# Side Chain by Side Chain: A Minibinder for a DUF3077 Protein

The target was a DUF3077 domain-containing protein from Pseudomonas, possibly just one domain of it.

Target sequence: MFKATPNPPDTDPGQLFAVVNAVDTETLLANLSENLASANAMVSDLAFDLEGPKRHIALGIQQLIELSSLLANRALDNVDPRQST

The starting design was a 93-residue minibinder: SSEYEGLSPKERRRLEQAKKIEALVEKQKAWYKEFFGDAKKEVGQDASFQELLDAIDEISPLLHAIVMLNIKNFRLLVGGDPEEAVEAIVNSN

Predicted structure:
């Protein structure tokens, strides 16, 4: 079950990858969006050098990354507290 | 661009997102046409959509998984059944 955390608790700063601090959704999505942009650039470079079925694989992966980026950016926009500016 | 005039910052972002979605739809249509066009060259021009999918799975389960995941997510870009939409693209001239 995905853990539904109400308001974020403080976590022990000695933990490396737990809920160390309340990481808000906007920060998570911004990091996700940045990672997807990097993956897109890398898969573009890979696809440039490929042909045939391997190129189809790389382009199919790129399209998944591009769609995921659009989803992350839409979600990021939806959680932006500055709604009217 | 004149279409951005009078828009709030959020409305501008939504317009830019919509344009990116349209571009992605056209890019994906072209990919499906080329991908399945290549498959038809191997299987036969009269092969059904399901026969093409089965043949792709036999040749490369990875390629099959990637195309099926792309079709599943195409649902987010089109308003109807994504397999029917892709089949129509593949069978269009």
């Amino acid at each position: 079950m995905f853990k539904a955390t109400p308001n974020p608790p403080d976590t022990d700063p000695g933990q490396l990858f737990a809920v160390v601090n309340a990481v808000d959704t906007e920060t998570l999505l911004a990091n996700l969006s940045e990672n997807l942009a990097s993956a897109n650039a890398m898969v573009s470079d890979l696809a440039f050098d490929l042909e045939g079925p391997k190129r189809h694989i790389a382009l199919g992966i790129q399209q998944l990354i591009e769609l995921s980026s659009l989803l992350a950016n839409r979600a990021l926009d939806n959680v932006d507290p500055r709604q009217s500016t | 661009s004149s279409e951005y005039e009078g828009l709030s910052p959020k409305e501008r972002r939504r317009l830019e997102q919509a344009k990116k979605i349209e571009a992605l739809v056209e890019k994906q249509k072209a990919w499906y046409k080329e991908f399945f066009g290549d498959a038809k060259k191997e299987v036969g021009q009269d092969a059904s959509f399901q026969e093409l999918l089965d043949a792709i799975d036999e040749i490369s389960p990875l390629l099959h998984a990637i195309v099926m995941l792309n079709i599943k997510n195409f649902r987010l870009l089109v308003g109807g059944d994504p397999e029917e939409a892709v089949e129509a693209i593949v069978n269009s001239n």

The site lay along a helical stretch of the target, running from around His56 and Gly60, past the hydrophobic Leu64, Leu67 and Leu70, to the charged Arg74 and Asp77. The binder faced it mainly with its first and third helices.

All structures and binding effects here were computed rather than measured, and may be mistaken. Each mutant was made from the current lead, the best design so far, and compared with it. Only improvements were carried forward.

## 1. L24Y/F35R

With L24Y/F35R, predicted affinity fell sharply. In the binder's first helix, Leu24 had rested against the target's Glu66, Leu67 and Leu70, and Phe35 against its His56. The mutant could not be placed reliably on the target. Tyrosine's bulk, arginine's charge or both may have disrupted the fit.

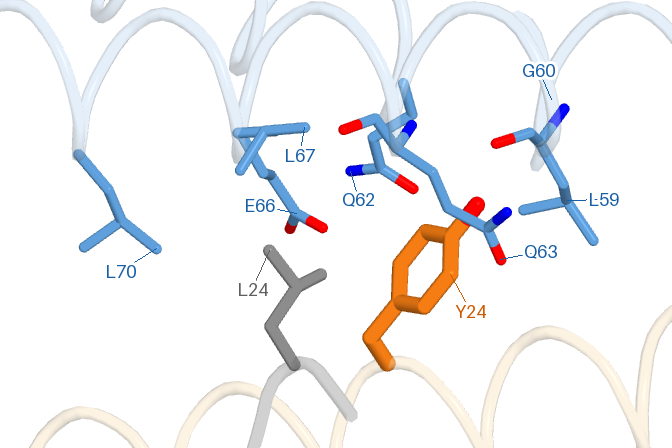
L24Y overlaid on the earlier design's pose near target Glu66, Leu67 and Leu70, with the old side chain gray, the new one orange and target residues blue. Only one of the repeated predictions is pictured each time, with dashes for its possible hydrogen bonds; the description keeps to bonds found in a majority of the models.

## 2. I21V/K27Y

With I21V/K27Y, the binder was expected to bind less tightly. Its Ile21 had only grazed target Leu70, while its Lys27 had formed a salt bridge with target Glu66. No dependable pose emerged. Neutral tyrosine cannot keep that charge pairing, a plausible cost, though valine may also have contributed.

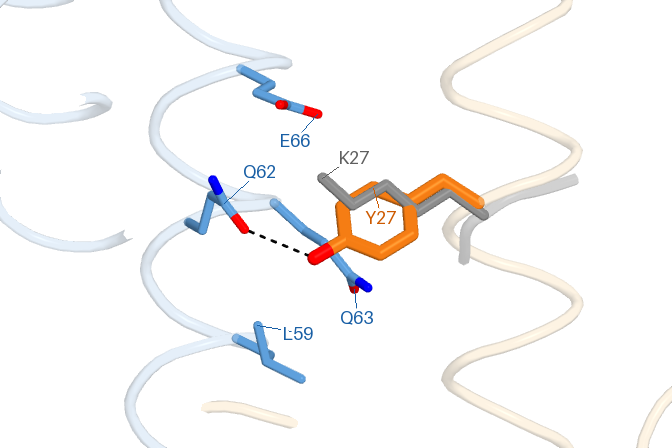
K27Y beside the target's Gln62, Gln63 and Glu66.

## 3. W31F

The W31F mutant was a weaker predicted hit than the current lead. Binder Trp31 had lain across the target's Leu59, Gly60 and Gln63 and hydrogen-bonded to its His56 backbone. Phenylalanine is smaller and lacks a side-chain donor, but the mutant's uncertain pose left the cause open.

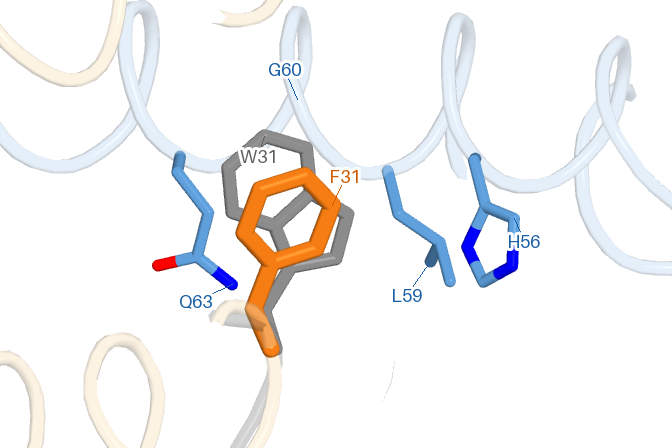
W31F near the target's His56, Leu59, Gly60 and Gln63.

## 4. L24E

L24E yielded a looser binder in the predictions. Glutamate put a negative charge where binder Leu24 had met the target's Leu67, Leu70 and acidic Glu66. The new pose was unresolved, but lost hydrophobic contact and charge repulsion were both reasonable explanations.

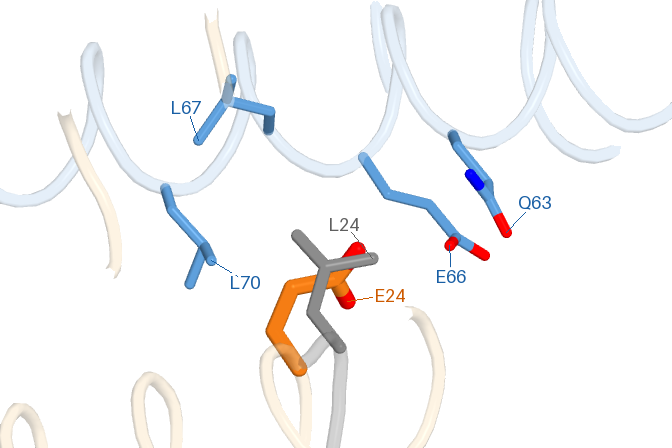
L24E facing the target's Glu66, Leu67 and Leu70.

## 5. K27R

With K27R, computed affinity stayed about where it was, and the lead kept lysine. Arginine preserved the salt bridge to target Glu66, suggesting that positive charge mattered more here than the shape of the group carrying it.

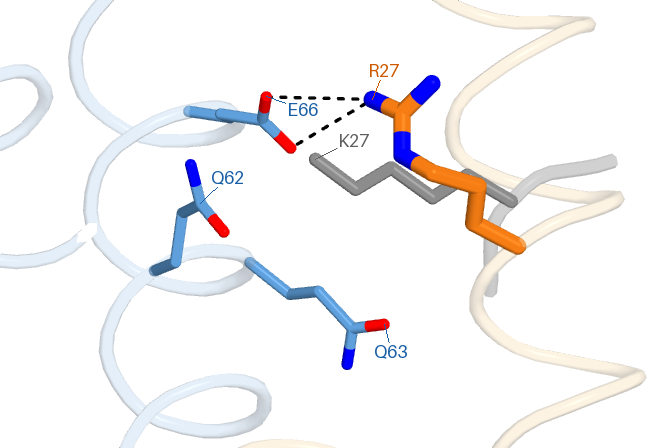
K27R alongside the target's Gln63 and Glu66.

## 6. I66L

With I66L, the binder was expected to hold less tightly. Ile66, in its third helix, had nestled against the target's Ile57, Gly60 and Ile61, whereas the mutant had no trustworthy pose. Leucine is the same size but branches farther from the backbone, so shape was the likely problem.

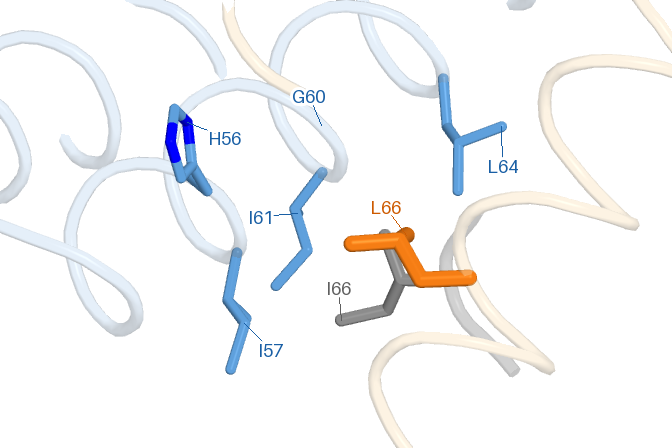
I66L among the target's Ile57, Gly60 and Ile61.

## 7. W31I

The W31I mutant was predicted to be comparable to the current lead and was not kept. Isoleucine retained only the contact with target Gln63. Elsewhere, binder Gln28 gained a hydrogen bond to that residue and binder Glu34 gained polar links to target Arg55 and His56, while binder Arg14 lost some contacts.

The gains may have compensated for the missing ring. Tryptophan's hydrogen bond appeared dispensable, so its loss alone could not explain the phenylalanine result.

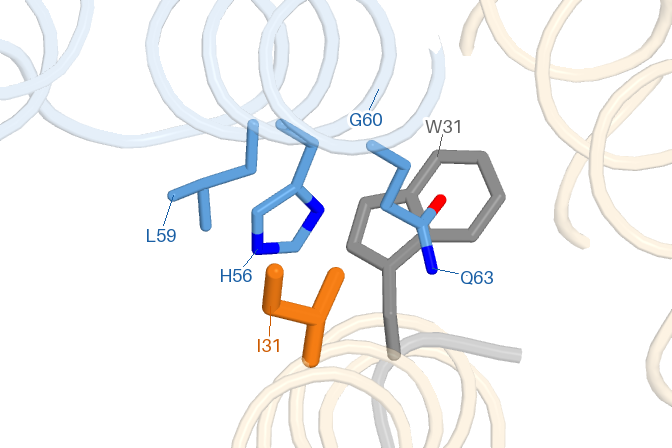
W31I near the target's His56, Gly60 and Gln63.

## 8. I66V

I66V yielded a tighter predicted binder, which became the current lead. Valine still touched target Gly60 but gave up the neighboring Ile57 and Ile61, so added contact was not the explanation. Unlike leucine, valine keeps isoleucine's branch next to the backbone, and being shorter, it may have sat more comfortably between the helices.

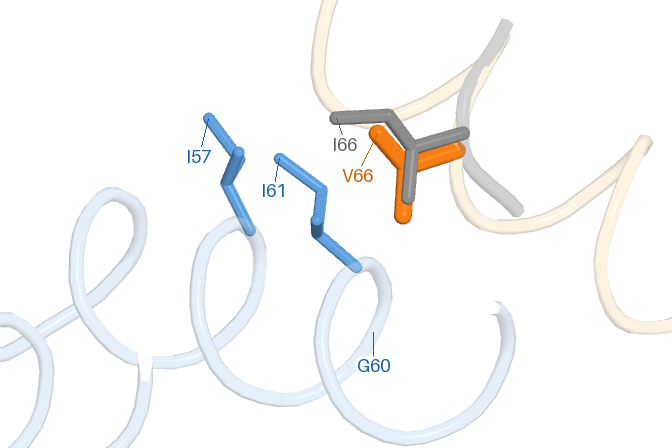
I66V opposite the target's Ile57, Gly60 and Ile61.

## 9. N73I

With N73I, modelled affinity dropped. Asn73, in the binder's third helix, had leaned on target Leu67, and isoleucine reached target Leu64 as well. Extra hydrophobic contact usually looks attractive, and the contacts did not account for this decline.

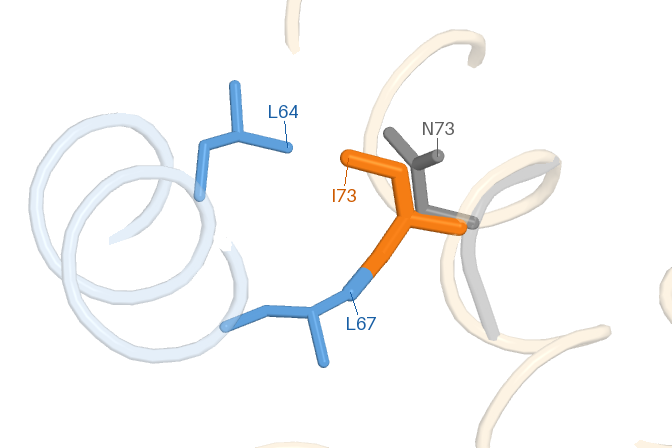
N73I beside the target's Leu64 and Leu67.

## 10. K20S

With K20S, the binder was expected to bind less tightly. Its first-helix Lys20 had lain against target Leu70, which serine scarcely reached, and some contacts shifted elsewhere. Lysine's long hydrocarbon stem may have supplied useful packing, a role easy to overlook in a charged residue.

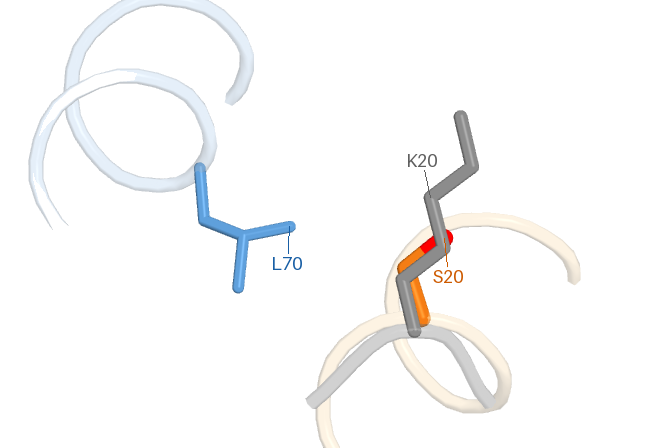
K20S next to the target's Leu70.

## 11. R14Q

The R14Q mutant was a weaker predicted hit than the current lead. Despite sitting near the target's like-charged Arg74, binder Arg14 had made a salt bridge to target Asp77 and a hydrogen bond to target Asn78. Glutamine made no lasting contact. Removing positive charge near the aspartate probably outweighed any relief from repulsion.

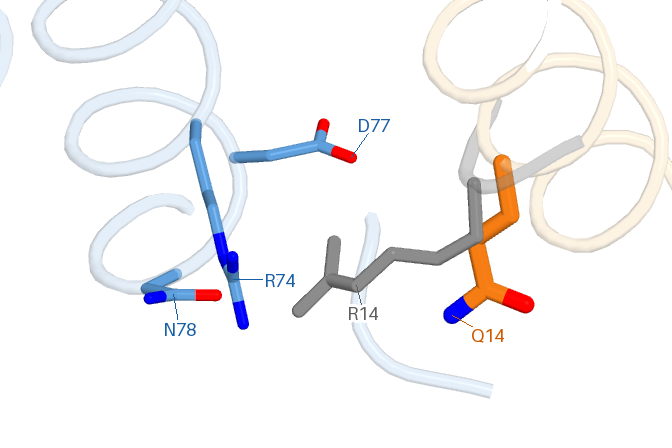
R14Q near the target's Arg74, Asp77 and Asn78.

## 12. Q17M/Q28Y

Q17M/Q28Y yielded a looser binder in the predictions. In the first helix, methionine traded glutamine's hydrogen bond to target Arg74 for contact with target Leu70. Tyrosine stayed against target Gln63 and added a hydrogen bond to its backbone. Binder Arg14 also lost its salt bridge to target Asp77. Neither substitution could be singled out as the cause.

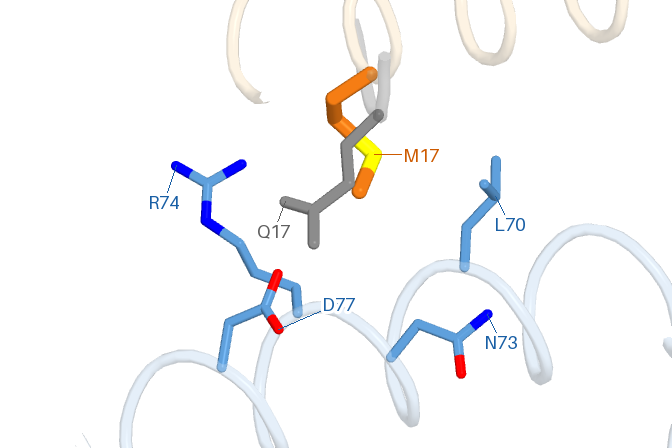
Q17M with the target's Leu70, Asn73 and Arg74.

## 13. I21A

With I21A, predicted affinity rose, and this mutant became the current lead. Both side chains merely brushed target Leu70, but binder Gln28 gained a hydrogen bond to target Gln63, while binder Lys10 lost touch with target Gln83. Trimming a peripheral side chain may have let the first helix settle better.

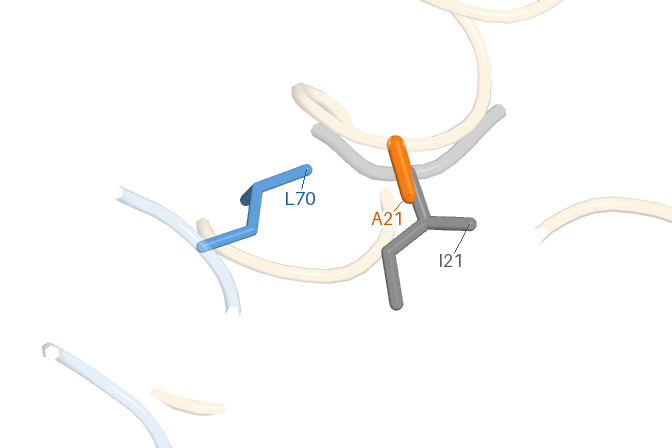
I21A near the target's Leu70.

## 14. L76I

With L76I, the binder was expected to bind about as tightly, so leucine stayed. At this third-helix position, isoleucine pressed against the target's Leu67 and Leu71, which leucine had only skimmed. Either hydrophobic shape seemed adequate.

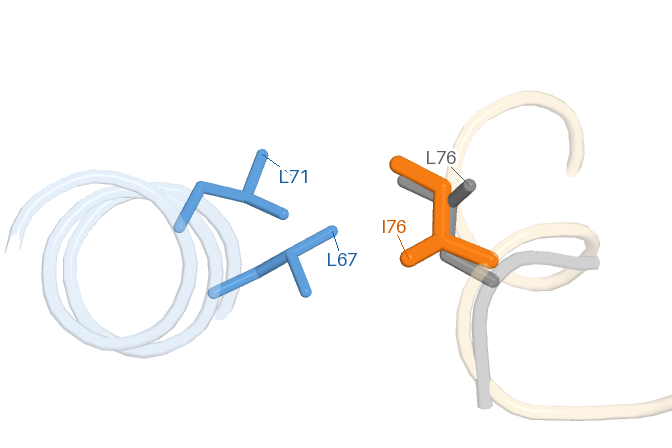
L76I beside the target's Leu67 and Leu71.

## 15. R13N/R14W

The R13N/R14W mutant was a far weaker predicted hit than the current lead. Both binder arginines had formed salt bridges with target Asp77. Asparagine managed a hydrogen bond to it, while tryptophan found no stable partner. Stripping both positive charges from this spot probably drove the large loss.

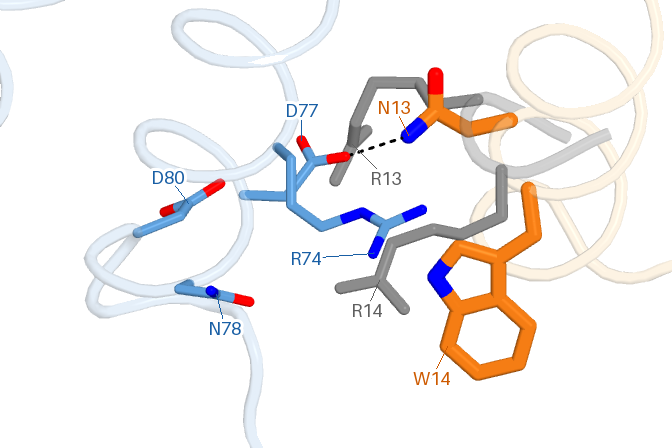
R13N/R14W around the target's Arg74, Asp77, Asn78 and Asp80.

## 16. L24W

L24W yielded a looser predicted binder. The lead's Leu24 had touched target Gln63, Glu66 and Leu67. Tryptophan extended to target Leu70 and hydrogen-bonded to the backbone of target Gln63, but the binder's Lys27, Asn70 and Leu77 all lost packing contacts. The large ring may have propped the interface apart.

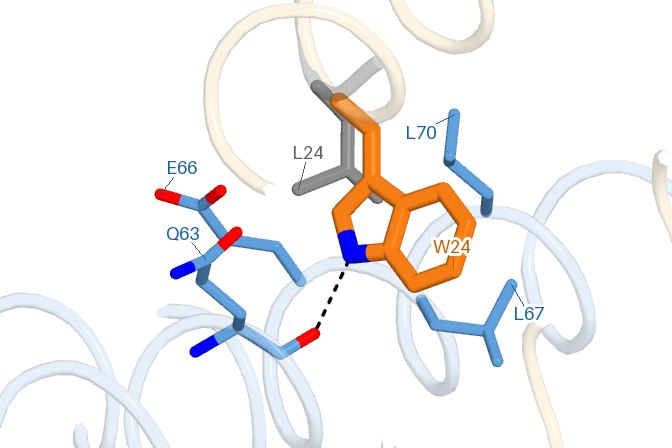
L24W against the target's Gln63, Glu66, Leu67 and Leu70.

## 17. Q17L/F35V

With Q17L/F35V, computed affinity rose, and both substitutions joined the current lead. Leucine exchanged a hydrogen bond to target Arg74 for packing against that residue and the adjacent Asn73. Valine, like phenylalanine, met target His56. Binder Lys10 and Ile59 newly reached target Asp77 and Pro53, respectively, although binder Glu34 and Asn70 lost some packing. The binder may have reseated slightly, through either substitution or both.

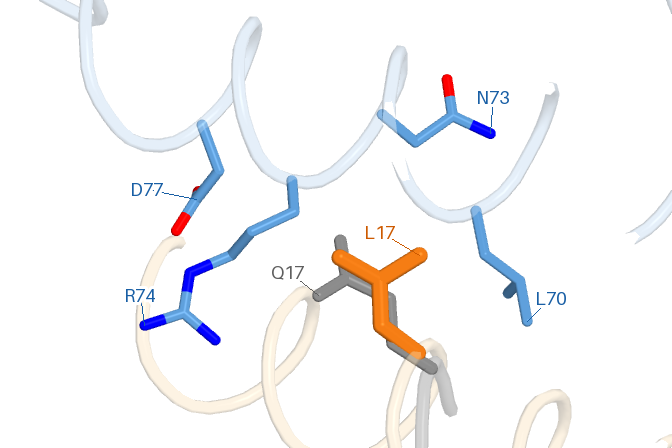
Q17L beside the target's Asn73 and Arg74.

## 18. V35I/N70L

With V35I/N70L, the binder was expected to bind much less tightly. Isoleucine kept valine's contact with target His56. Leucine touched target Gly60, Gln63 and Leu64 but lacked binder Asn70's hydrogen bond to the glycine's backbone, and binder Gln28 lost its bond to target Gln63. These polar losses made N70L the likelier cause, though it was not tested alone.

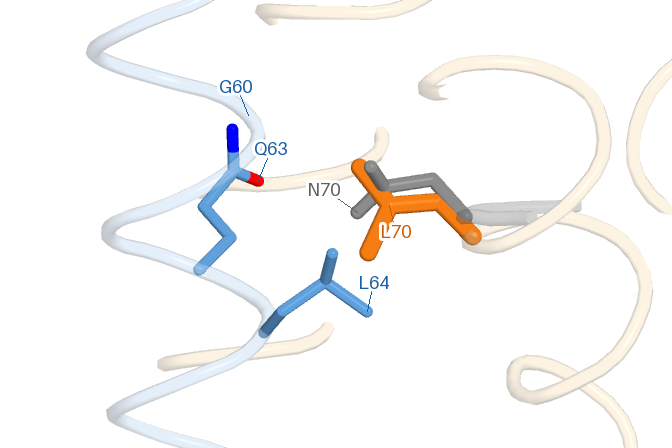
N70L facing the target's Gly60, Gln63 and Leu64.

## 19. R14K

The R14K mutant was predicted to roughly match the current lead, which stayed unchanged. Lysine lost arginine's links to target Asp77 and Asn78 and made no persistent contact, while binder Arg13 swapped a salt bridge with target Asp80 for hydrogen bonding to target Asn73. Since neutral glutamine had fared worse, positive charge may have helped here even without a fixed partner.

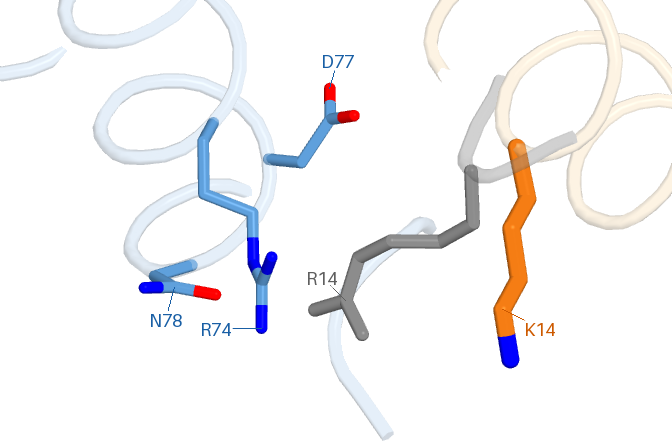
R14K near the target's Arg74, Asp77 and Asn78.

## What the target wanted

The best design of the series carried Q17L/I21A/F35V/I66V. It had a confidently modelled interface and was predicted to bind far better than the start.

Final sequence: SSEYEGLSPKERRRLELAKKAEALVEKQKAWYKEVFGDAKKEVGQDASFQELLDAIDEISPLLHAVVMLNIKNFRLLVGGDPEEAVEAIVNSN

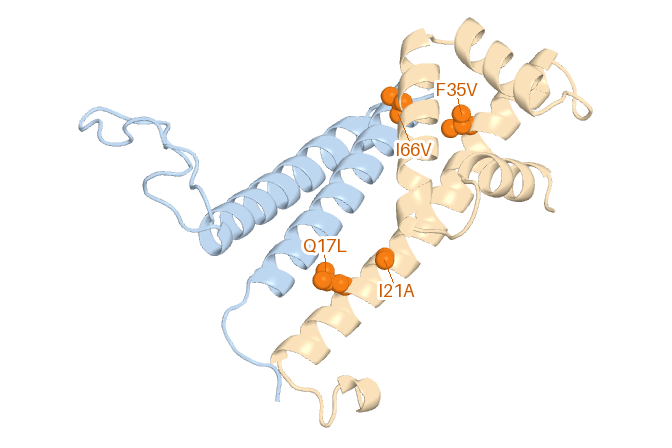
The final complex, with the target pale blue, the binder pale orange and side chains that differ from the start as orange spheres.

Along the binder's first helix, the predictions favored a medium-sized hydrophobic residue, Leu24, against target Leu67, and a long side chain at position 20 over target Leu70. They also favored positive charge at binder positions 13 and 14 near target Asp77, and at 27 opposite target Glu66. Alanine suited binder position 21, Leu17 and Val35 helped as a pair, and position 31 accepted tryptophan or isoleucine.

On the third helix, the predictions favored compact Val66 over target Gly60, and probably binder Asn70 for its hydrogen bond to that glycine's backbone. Surrounding binder leucines covered the target's Ile57, Leu64, Leu67 and Leu71.

The binder changes to avoid, by these predictions, were acid or large rings at 24, phenylalanine at 31, leucine at 66, isoleucine at 73, probably leucine at 70, and loss of positive charge facing the target's acidic residues.